User: The target is bacterioferritin: MTKNEAIAKLAELAAVWYGNSKQHAVFAAYNKFNGYNKLAEKFAEEASEEFAEANEAINRLIELGCQPTDLATAIKTVEFDLSADPKEQLELDLKYGTDDSAIQELSLLSQAFADDYITQELIQKWIKGEKEHIDWNRQHRQLIEKVGYDNYLLEML
The starting minibinder is: SDFAERIGRIFAGDPELARAHALMLERKAEKDAEDEDEELSEEEEEQEDMRLFLQAVDAVEAQ

Modelled complex:
Amino acid sequence: MTKNEAIAKLAELAAVWYGNSKQHAVFAAYNKFNGYNKLAEKFAEEASEEFAEANEAINRLIELGCQPTDLATAIKTVEFDLSADPKEQLELDLKYGTDDSAIQELSLLSQAFADDYITQELIQKWIKGEKEHIDWNRQHRQLIEKVGYDNYLLEML
Amino acid sequence: SDFAERIGRIFAGDPELARAHALMLERKAEKDAEDEDEELSEEEEEQEDMRLFLQAVDAVEAQ
Repeated sequence: MTKNEAIAKLAELAAVWYGNSKQHAVFAAYNKFNGYNKLAEKFAEEASEEFAEANEAINRLIELGCQPTDLATAIKTVEFDLSADPKEQLELDLKYGTDDSAIQELSLLSQAFADDYITQELIQKWIKGEKEHIDWNRQHRQLIEKVGYDNYLLEML
Repeated sequence: SDFAERIGRIFAGDPELARAHALMLERKAEKDAEDEDEELSEEEEEQEDMRLFLQAVDAVEAQ
């Protein structure tokens, strides 16, 4: 991956994370309305974190010399499916790359910035955050399988 | 954690899940004795407790 391709990929990540932030904010709102308070808090937290990550990517792109016209990709609308059902919300996270492929993409991006320790450190922080979300999603999908959906939902109150 | 207490109440009516919860608590007590000075955030503790419970369910199912 060339440096210019890596910069373009960083802009695409910002757009994806802005979209994920909105998606998770809607999941949080539905869960709060339905009384699943633990899920509502978690998704609101994820929405806030994804918005911050997108902003960090924008800030780094500016530091790397991007002009306003170069940032158009970072603010494009990325559409994500929505659901009011917690089980579907977990599956939508998986569908949209809350799995090892997201870590692999960030790892490749990190390699393209091998001589840029500031960007490298930022990417390493993002990798840790993504792994925590992947693990959380896996644990919750496994819990549903092991205890049943009704018992899982009682735990999420 | 609140997770460990809640699953004990919620799953009490299922004998296999109640056994898994008891096994989880036993393993948690052993781990806490080894890591006396470790501090975890509330979220980290819940994730670790969930990991222990899921492992305990697998162990009970293998019987």

Model: All structures and binding outcomes here are inferred by computation, not measured.

User: The first step makes the binder substitutions Ile10Pro, Phe11Val, Met24Leu and Glu46Asp. Ile10 rests against target Asn151, Leu154 and Glu155, and Phe11 against target Val147 and Asn151. Met24 has no stable contact, and Glu46 pairs with target Lys38. What consequence does this have for binding?

Model: Predicted binding becomes much weaker, so the starting design stays the parent. The variant has no reliable placement on the target. Proline may disrupt the binder's first helix, though its effect cannot be separated from the others.

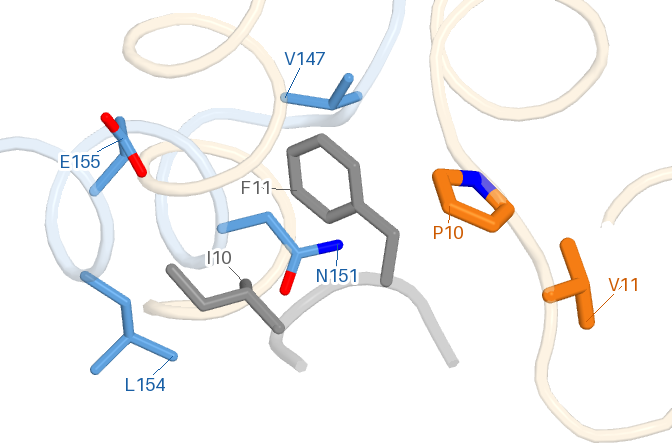
Ile10Pro and Phe11Val, overlaid on the parent's pose near target Val147, Asn151, Leu154 and Glu155, with old side chains gray, new ones orange and target residues blue. Only one of the repeated predictions is pictured each time, with dashes for its possible hydrogen bonds; a bond that most other predictions lack is treated as absent in the text.

User: Next come Phe3Arg, Arg6Leu, Ile7Met and Phe53Leu. Phe3 touches target Glu155, Arg6 forms a salt bridge with it, and Ile7 grazes it. Phe53 covers target Leu143 and Val147. Does this variant retain less affinity than the parent?

Model: Yes, it is predicted to retain far less, and is dropped. No dependable bound arrangement emerges. Losing the salt bridge and both aromatic rings could contribute.

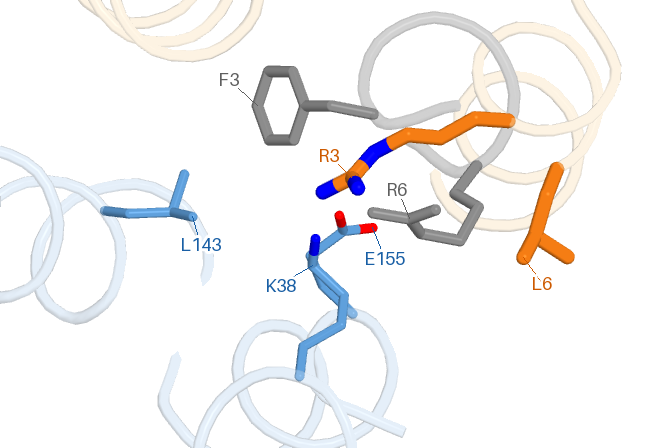
Phe3Arg and Arg6Leu, overlaid on the parent's pose near target Lys38, Leu143 and Glu155.

User: Binder Asp58 and Glu61, in the third helix, both form salt bridges with target Lys146. Would the variant with Asp58Gln and Glu61Gln bind less well than the parent?

Model: Yes, far less well in the prediction, so the parent stands. Where the variant sits is uncertain. Glutamine can hydrogen bond but has no charge, so removing both acids together may leave this end of the helix poorly anchored.

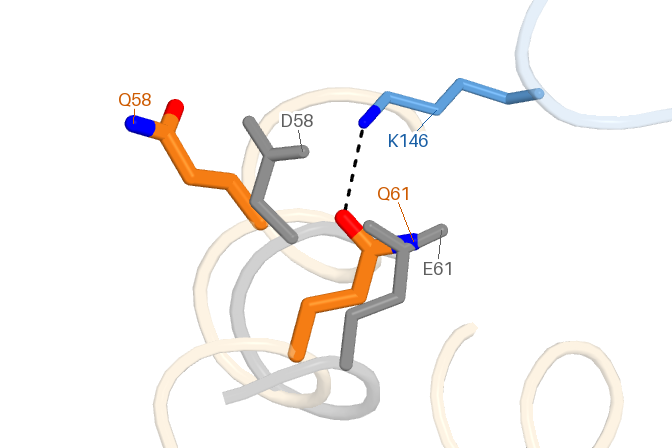
Asp58Gln and Glu61Gln beside target Lys146.

User: Now take Phe11Val, Arg51Gln, Leu54Ile and Glu61Arg. Phe11 meets target Val147 and Asn151, Arg51 grazes target Gln139, Leu54 lies among target Gln139, Gln142, Leu143 and Lys146, and Glu61 pairs with that lysine. Would binding be weaker or stronger?

Model: Much stronger, by prediction, and this variant becomes the parent. Gln51 hydrogen bonds to target Gln139, Ile54 keeps the leucine's neighbours, and Val11 only brushes the phenylalanine's. Arg61 hydrogen bonds to the backbone of target Lys146, despite their like charges. The new hydrogen bonds may explain the gain, but no substitution can take sole credit.

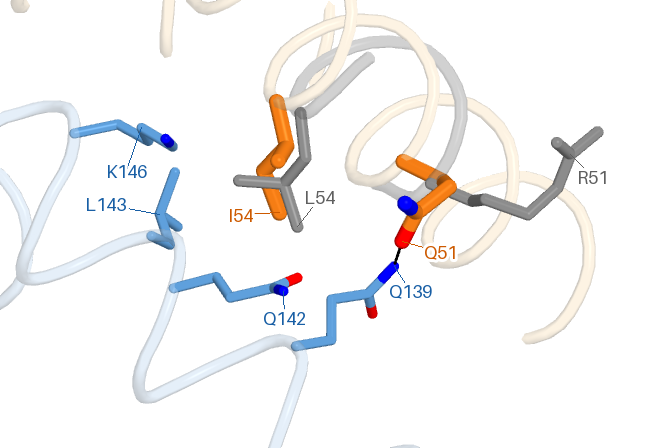
Leu54Ile and Arg51Gln with target Gln139, Gln142, Leu143 and Lys146.

User: The next step is Arg6Met, Leu17Pro, Glu46Tyr and Met50Asn. Arg6 pairs with target Glu155, which Glu46 also lies near. Leu17 touches target Val147, and Met50 lies against target Gln139, His140 and Leu143. Is binding enhanced?

Model: No, predicted binding is greatly diminished, and the variant is discarded. With no trustworthy model of the complex, the cause is uncertain. Proline may distort the second helix, and both a salt bridge and a nonpolar contact residue at position 50 are removed.

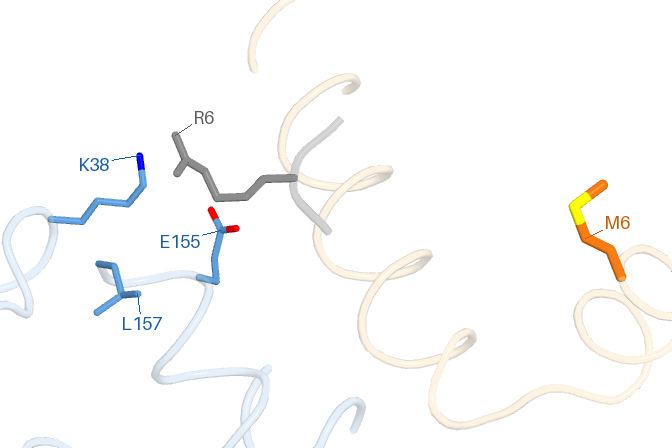
Arg6Met, overlaid on the parent's pose near target Lys38, Glu155 and Leu157.

User: Binder Phe53 contacts target Leu143 and Val147, while binder Gln55 has no lasting partner. Explain briefly how Phe53Tyr with Gln55Asp changes binding.

Model: The pair boosts predicted binding and is carried into the new parent. Tyr53 keeps target Val147 but not Leu143, and Asp55 makes no stable contact. Binder Arg61 no longer holds its charge close to target Lys146, which may ease repulsion. Contacts at the substituted positions do not themselves explain the gain.

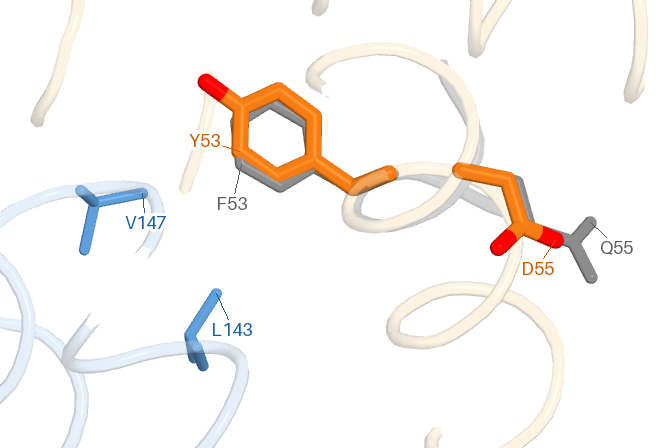
Phe53Tyr and Gln55Asp, shown with target Leu143 and Val147.

User: Consider Ile10Leu, Gln51Arg, Tyr53Phe and Ile54Leu. Ile10 touches target Asn151, Leu154 and Glu155, Gln51 bonds to target Gln139, Tyr53 meets target Val147, and Ile54 sits among target Gln139, Gln142, Leu143 and Lys146. What is the consequence for binding?

Model: Modelled binding becomes much weaker, and the parent is kept. Leu10 loses target Asn151, and the hydrogen bonds from binder positions 51 and 61 disappear. Phe53 regains target Leu143, and Leu54 keeps the same neighbours. The recovered nonpolar contact apparently cannot offset the losses.

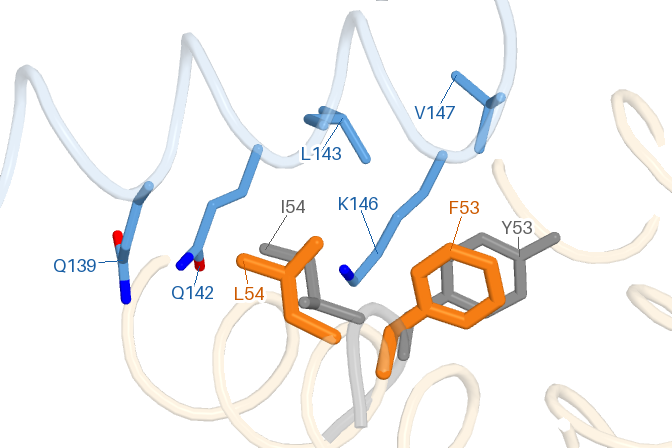
Ile54Leu and Tyr53Phe with target Gln139, Gln142, Leu143, Lys146 and Val147.

User: Ile10Arg and Ile54Leu replace the isoleucines beside target Asn151 and Leu143, respectively. Does this variant retain less affinity than the parent?

Model: Yes, its computed affinity is far lower, so it is set aside. Arg10 gains a salt bridge with target Glu155 and a hydrogen bond to the backbone of target Leu154, but loses Asn151. Leu54 has unchanged partners. Exposed polar bonds compete with water and may be worth less than the fit of the isoleucines.

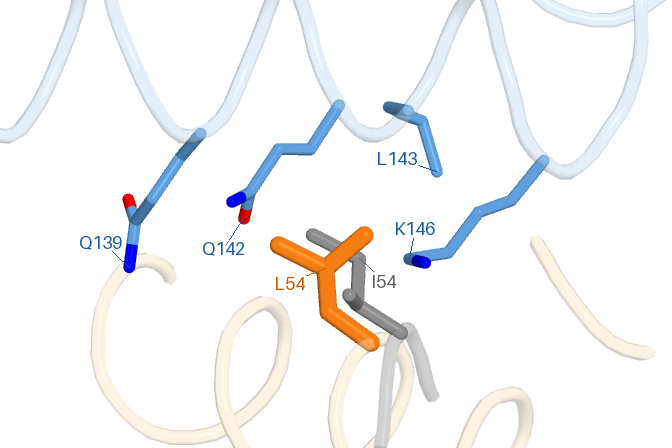
Ile54Leu among target Gln139, Gln142, Leu143 and Lys146.

User: Binder Met50 lies against target Gln139, His140 and Leu143, and binder Tyr53 against target Val147. Would a variant with Met50Tyr and Tyr53Glu bind less well?

Model: Yes, it is expected to bind far less well and is not kept. Its contacts cannot be assigned with confidence. A rigid ring may not fit where flexible methionine does, and glutamate would put a charge against a nonpolar patch.

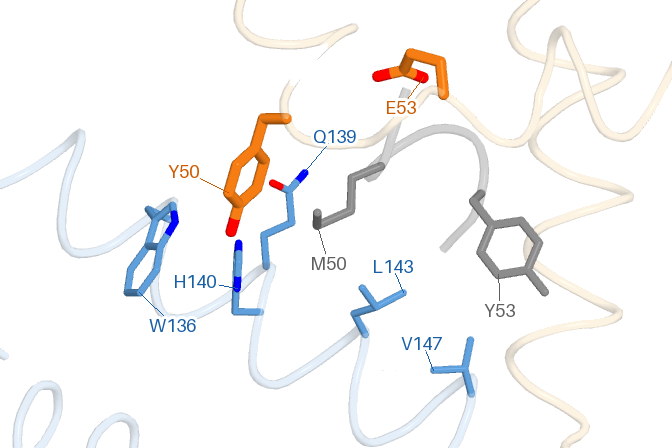
Met50Tyr and Tyr53Glu, overlaid on the parent's pose near target Trp136, Gln139, His140, Leu143 and Val147.

User: Glu43Pro and Met50Ile change that same methionine and a binder glutamate that pairs with target Lys42 near target Glu45. Would binding be weaker or stronger?

Model: Weaker, according to the prediction, so the parent stays. Pro43 makes no lasting contact, and Ile50 reaches target Gln139 and Leu143 but not His140. The missing salt bridge, the proline's strain on the helix or isoleucine's shorter reach could be responsible.

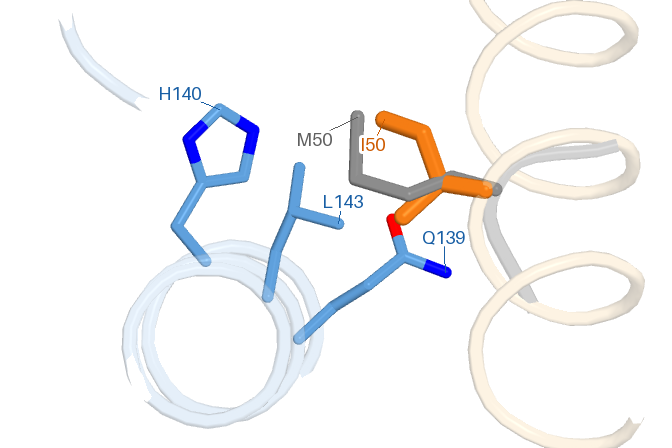
Met50Ile with target Gln139, His140 and Leu143.

User: Binder Gln47 hydrogen bonds through its backbone to target Gln139, which binder Met50 also touches. Is binding enhanced by Gln47Lys with Met50Asn?

Model: No, computed binding is sharply diminished, and neither is adopted. Lys47 preserves the backbone bond. Asn50 hydrogen bonds to target Gln139 but loses His140, while binder Gln51 loses its bond to that glutamine and binder Ile54 its contact. A short polar side chain seems a poor replacement for methionine, although Lys47 may share the blame.

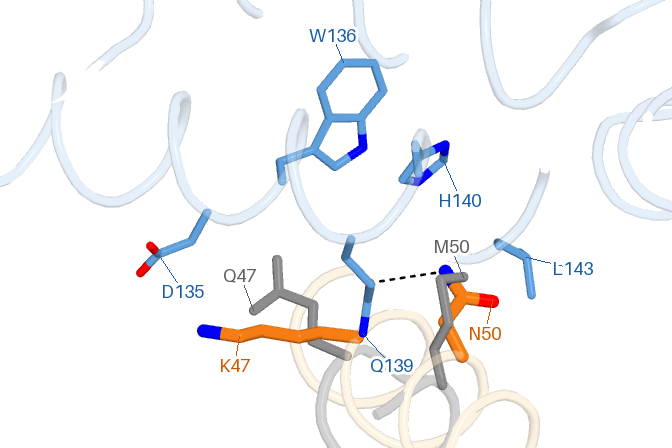
Met50Asn and Gln47Lys with target Asp135, Trp136, Gln139, His140 and Leu143.

User: Another step combines Arg6Val, Leu17Ile, Glu43Lys and Gln47Met. The old residues engage target Glu155, Val147, Lys42 and Gln139, respectively. How does binding change?

Model: Predicted binding erodes severely, leaving the parent in place. Val6 and Ile17 hardly reach the target. Lys43 pairs with target Glu45 instead, and Met47 keeps the backbone bond while adding contact with target Asp135 and Trp136. The losses, including binder Ile54's contact with target Leu143, presumably outweigh these additions.

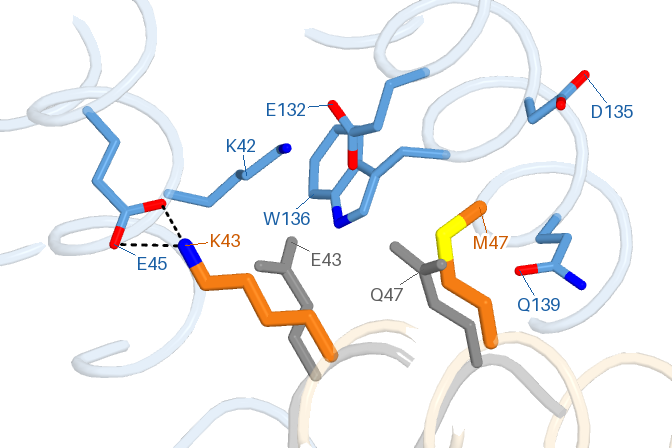
Gln47Met and Glu43Lys with target Lys42, Glu45, Asp135, Trp136 and Gln139.

User: What consequence do Ile10Arg, Gln51Arg, Tyr53Phe and Arg61Glu have? Ile10 sits by target Asn151 and Tyr53 by target Val147, while Gln51 and Arg61 hydrogen bond to target Gln139 and the Lys146 backbone.

Model: Binding is predicted to become much weaker, so none is retained. Arg10 and Glu61 form salt bridges with target Glu155 and Lys146, and Phe53 regains target Leu143. However, both of those hydrogen bonds go, as do the contact with target Asn151 and binder Leu17's hold on target Val147. Charge pairing appears not to compensate.

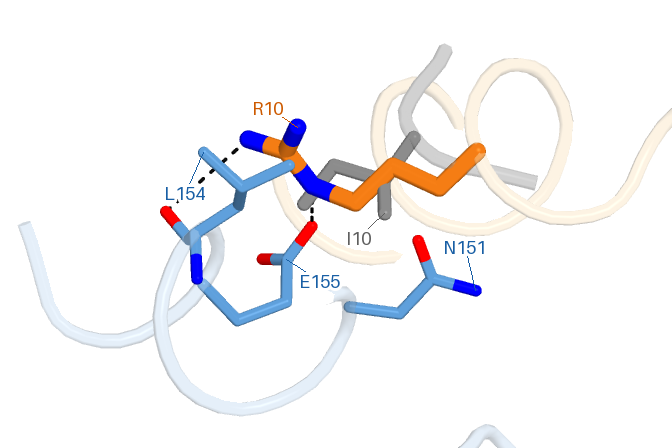
Ile10Arg with target Asn151, Leu154 and Glu155.

User: Binder Glu46 sits near the like-charged target Glu155, and binder Tyr53 leans on target Val147. Does the variant with Glu46Asp and Tyr53Arg retain less affinity?

Model: Yes, far less is predicted, and it is dropped. No convincing binding position is found. As with glutamate earlier, a charge at position 53 may suit the nonpolar valine poorly, though neither substitution is made alone.

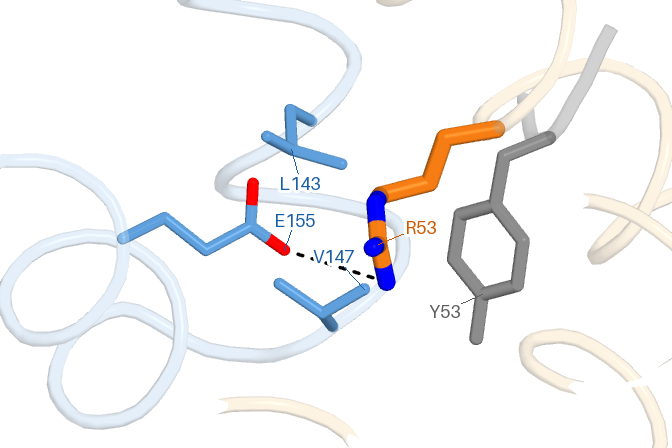
Tyr53Arg with target Leu143, Val147 and Glu155.

User: Ile10Gly removes the side chain touching target Asn151, Leu154 and Glu155, and Arg61Lys shortens the one bonded to the backbone of target Lys146. Would this bind less well?

Model: Yes, much less well as modelled, and the parent remains. Gly10 only skims target Asn151, and Lys61 has no stable partner. Glycine probably costs both surface contact and helix stability, while positive charge alone seems insufficient to reproduce arginine's bond.

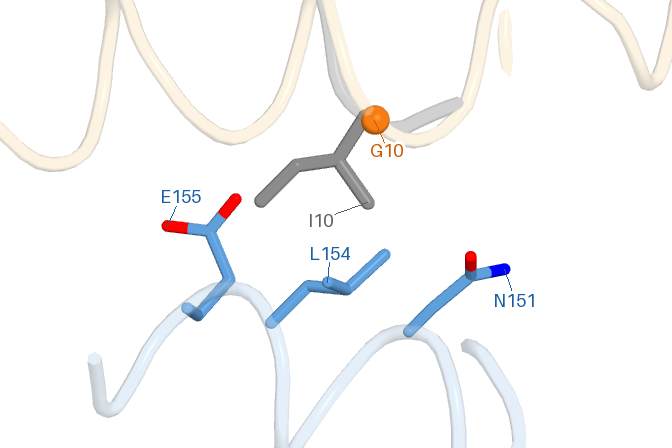
Ile10Gly with target Asn151, Leu154 and Glu155.

User: Gln51Arg and Ile54Leu restore starting residues. Gln51 bonds to target Gln139, and Ile54 contacts target Gln139, Gln142, Leu143 and Lys146. Would binding be weaker or stronger?

Model: Weaker, the prediction suggests, so both are rejected. Arg51 loses the hydrogen bond, while Leu54 keeps the same partners. The bond is the more visible explanation, but side-chain shape at position 54 could also matter.

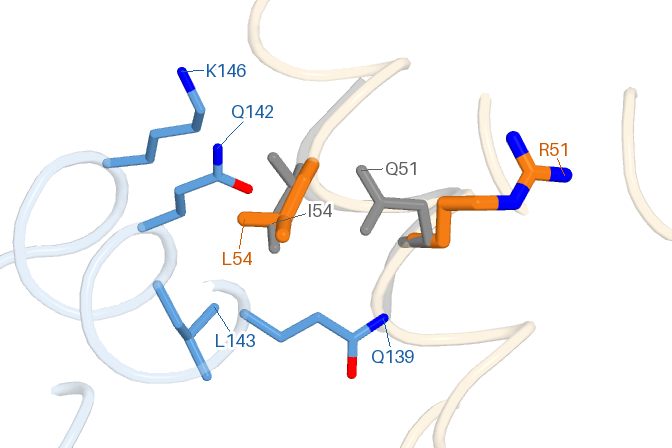
Ile54Leu and Gln51Arg with target Gln139, Gln142, Leu143 and Lys146.

User: Is binding enhanced by Ile10Arg with Arg61Glu? Ile10 meets target Asn151, Leu154 and Glu155, and Arg61 bonds to the backbone of target Lys146.

Model: No, expected binding is greatly diminished, and the parent is kept. Salt bridges to target Glu155 and Lys146 form again, but position 10 loses target Asn151, position 61 its backbone bond, and binder Met50 its contact with target His140. Every Arg10 variant fares much worse, suggesting isoleucine fits better, although other substitutions always accompany it.

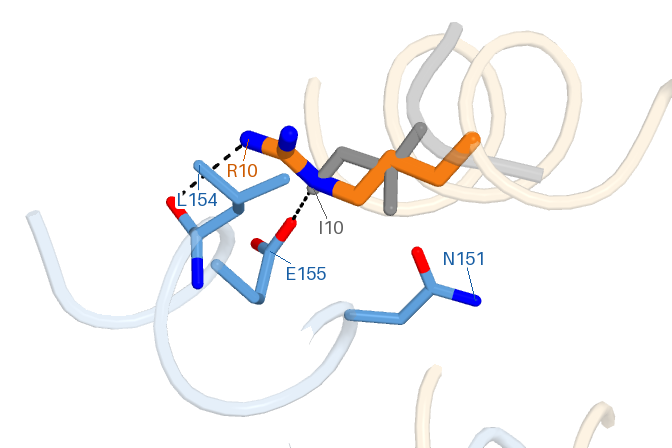
Ile10Arg beside target Asn151, Leu154 and Glu155.

User: Which design is best overall, and what does this target want from a binder?

Model: The best carries Phe11Val, Arg51Gln, Phe53Tyr, Leu54Ile, Gln55Asp and Glu61Arg, and is predicted to bind far better than the start: SDFAERIGRIVAGDPELARAHALMLERKAEKDAEDEDEELSEEEEEQEDMQLYIDAVDAVRAQ

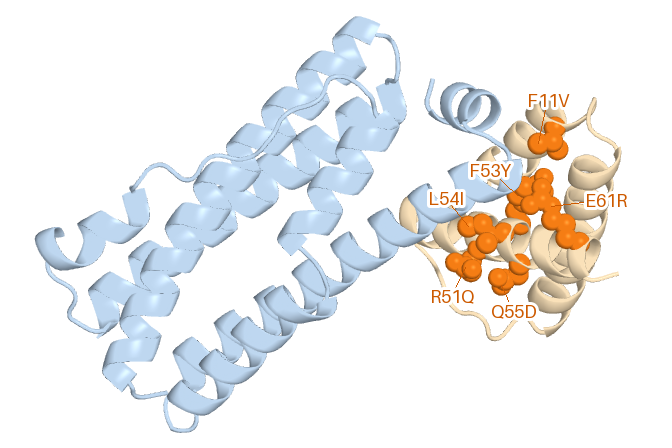
The final complex, with the target pale blue, the binder pale orange and side chains that differ from the start as orange spheres.

The predictions favor a largely nonpolar face along target residues Gln139 to Val147: on the binder, flexible Met50, aromatic Tyr53, branched Ile54 and Val57, and Leu17 from the second helix. In the first helix, they favor Ile10 against target Asn151, Leu154 and Glu155.

Around this core, the favored design hydrogen bonds from binder Gln51 to target Gln139 and from binder Arg61 to the backbone of target Lys146. It also keeps salt bridges from binder Arg6, Glu43 and Asp58 to target Glu155, Lys42 and Lys146, respectively.

The predictions disfavor prolines in the helices, charge at position 53, replacing Ile10 or Met50, and trading close fit for extra salt bridges. Because every step combines substitutions, these preferences for individual positions remain inferences.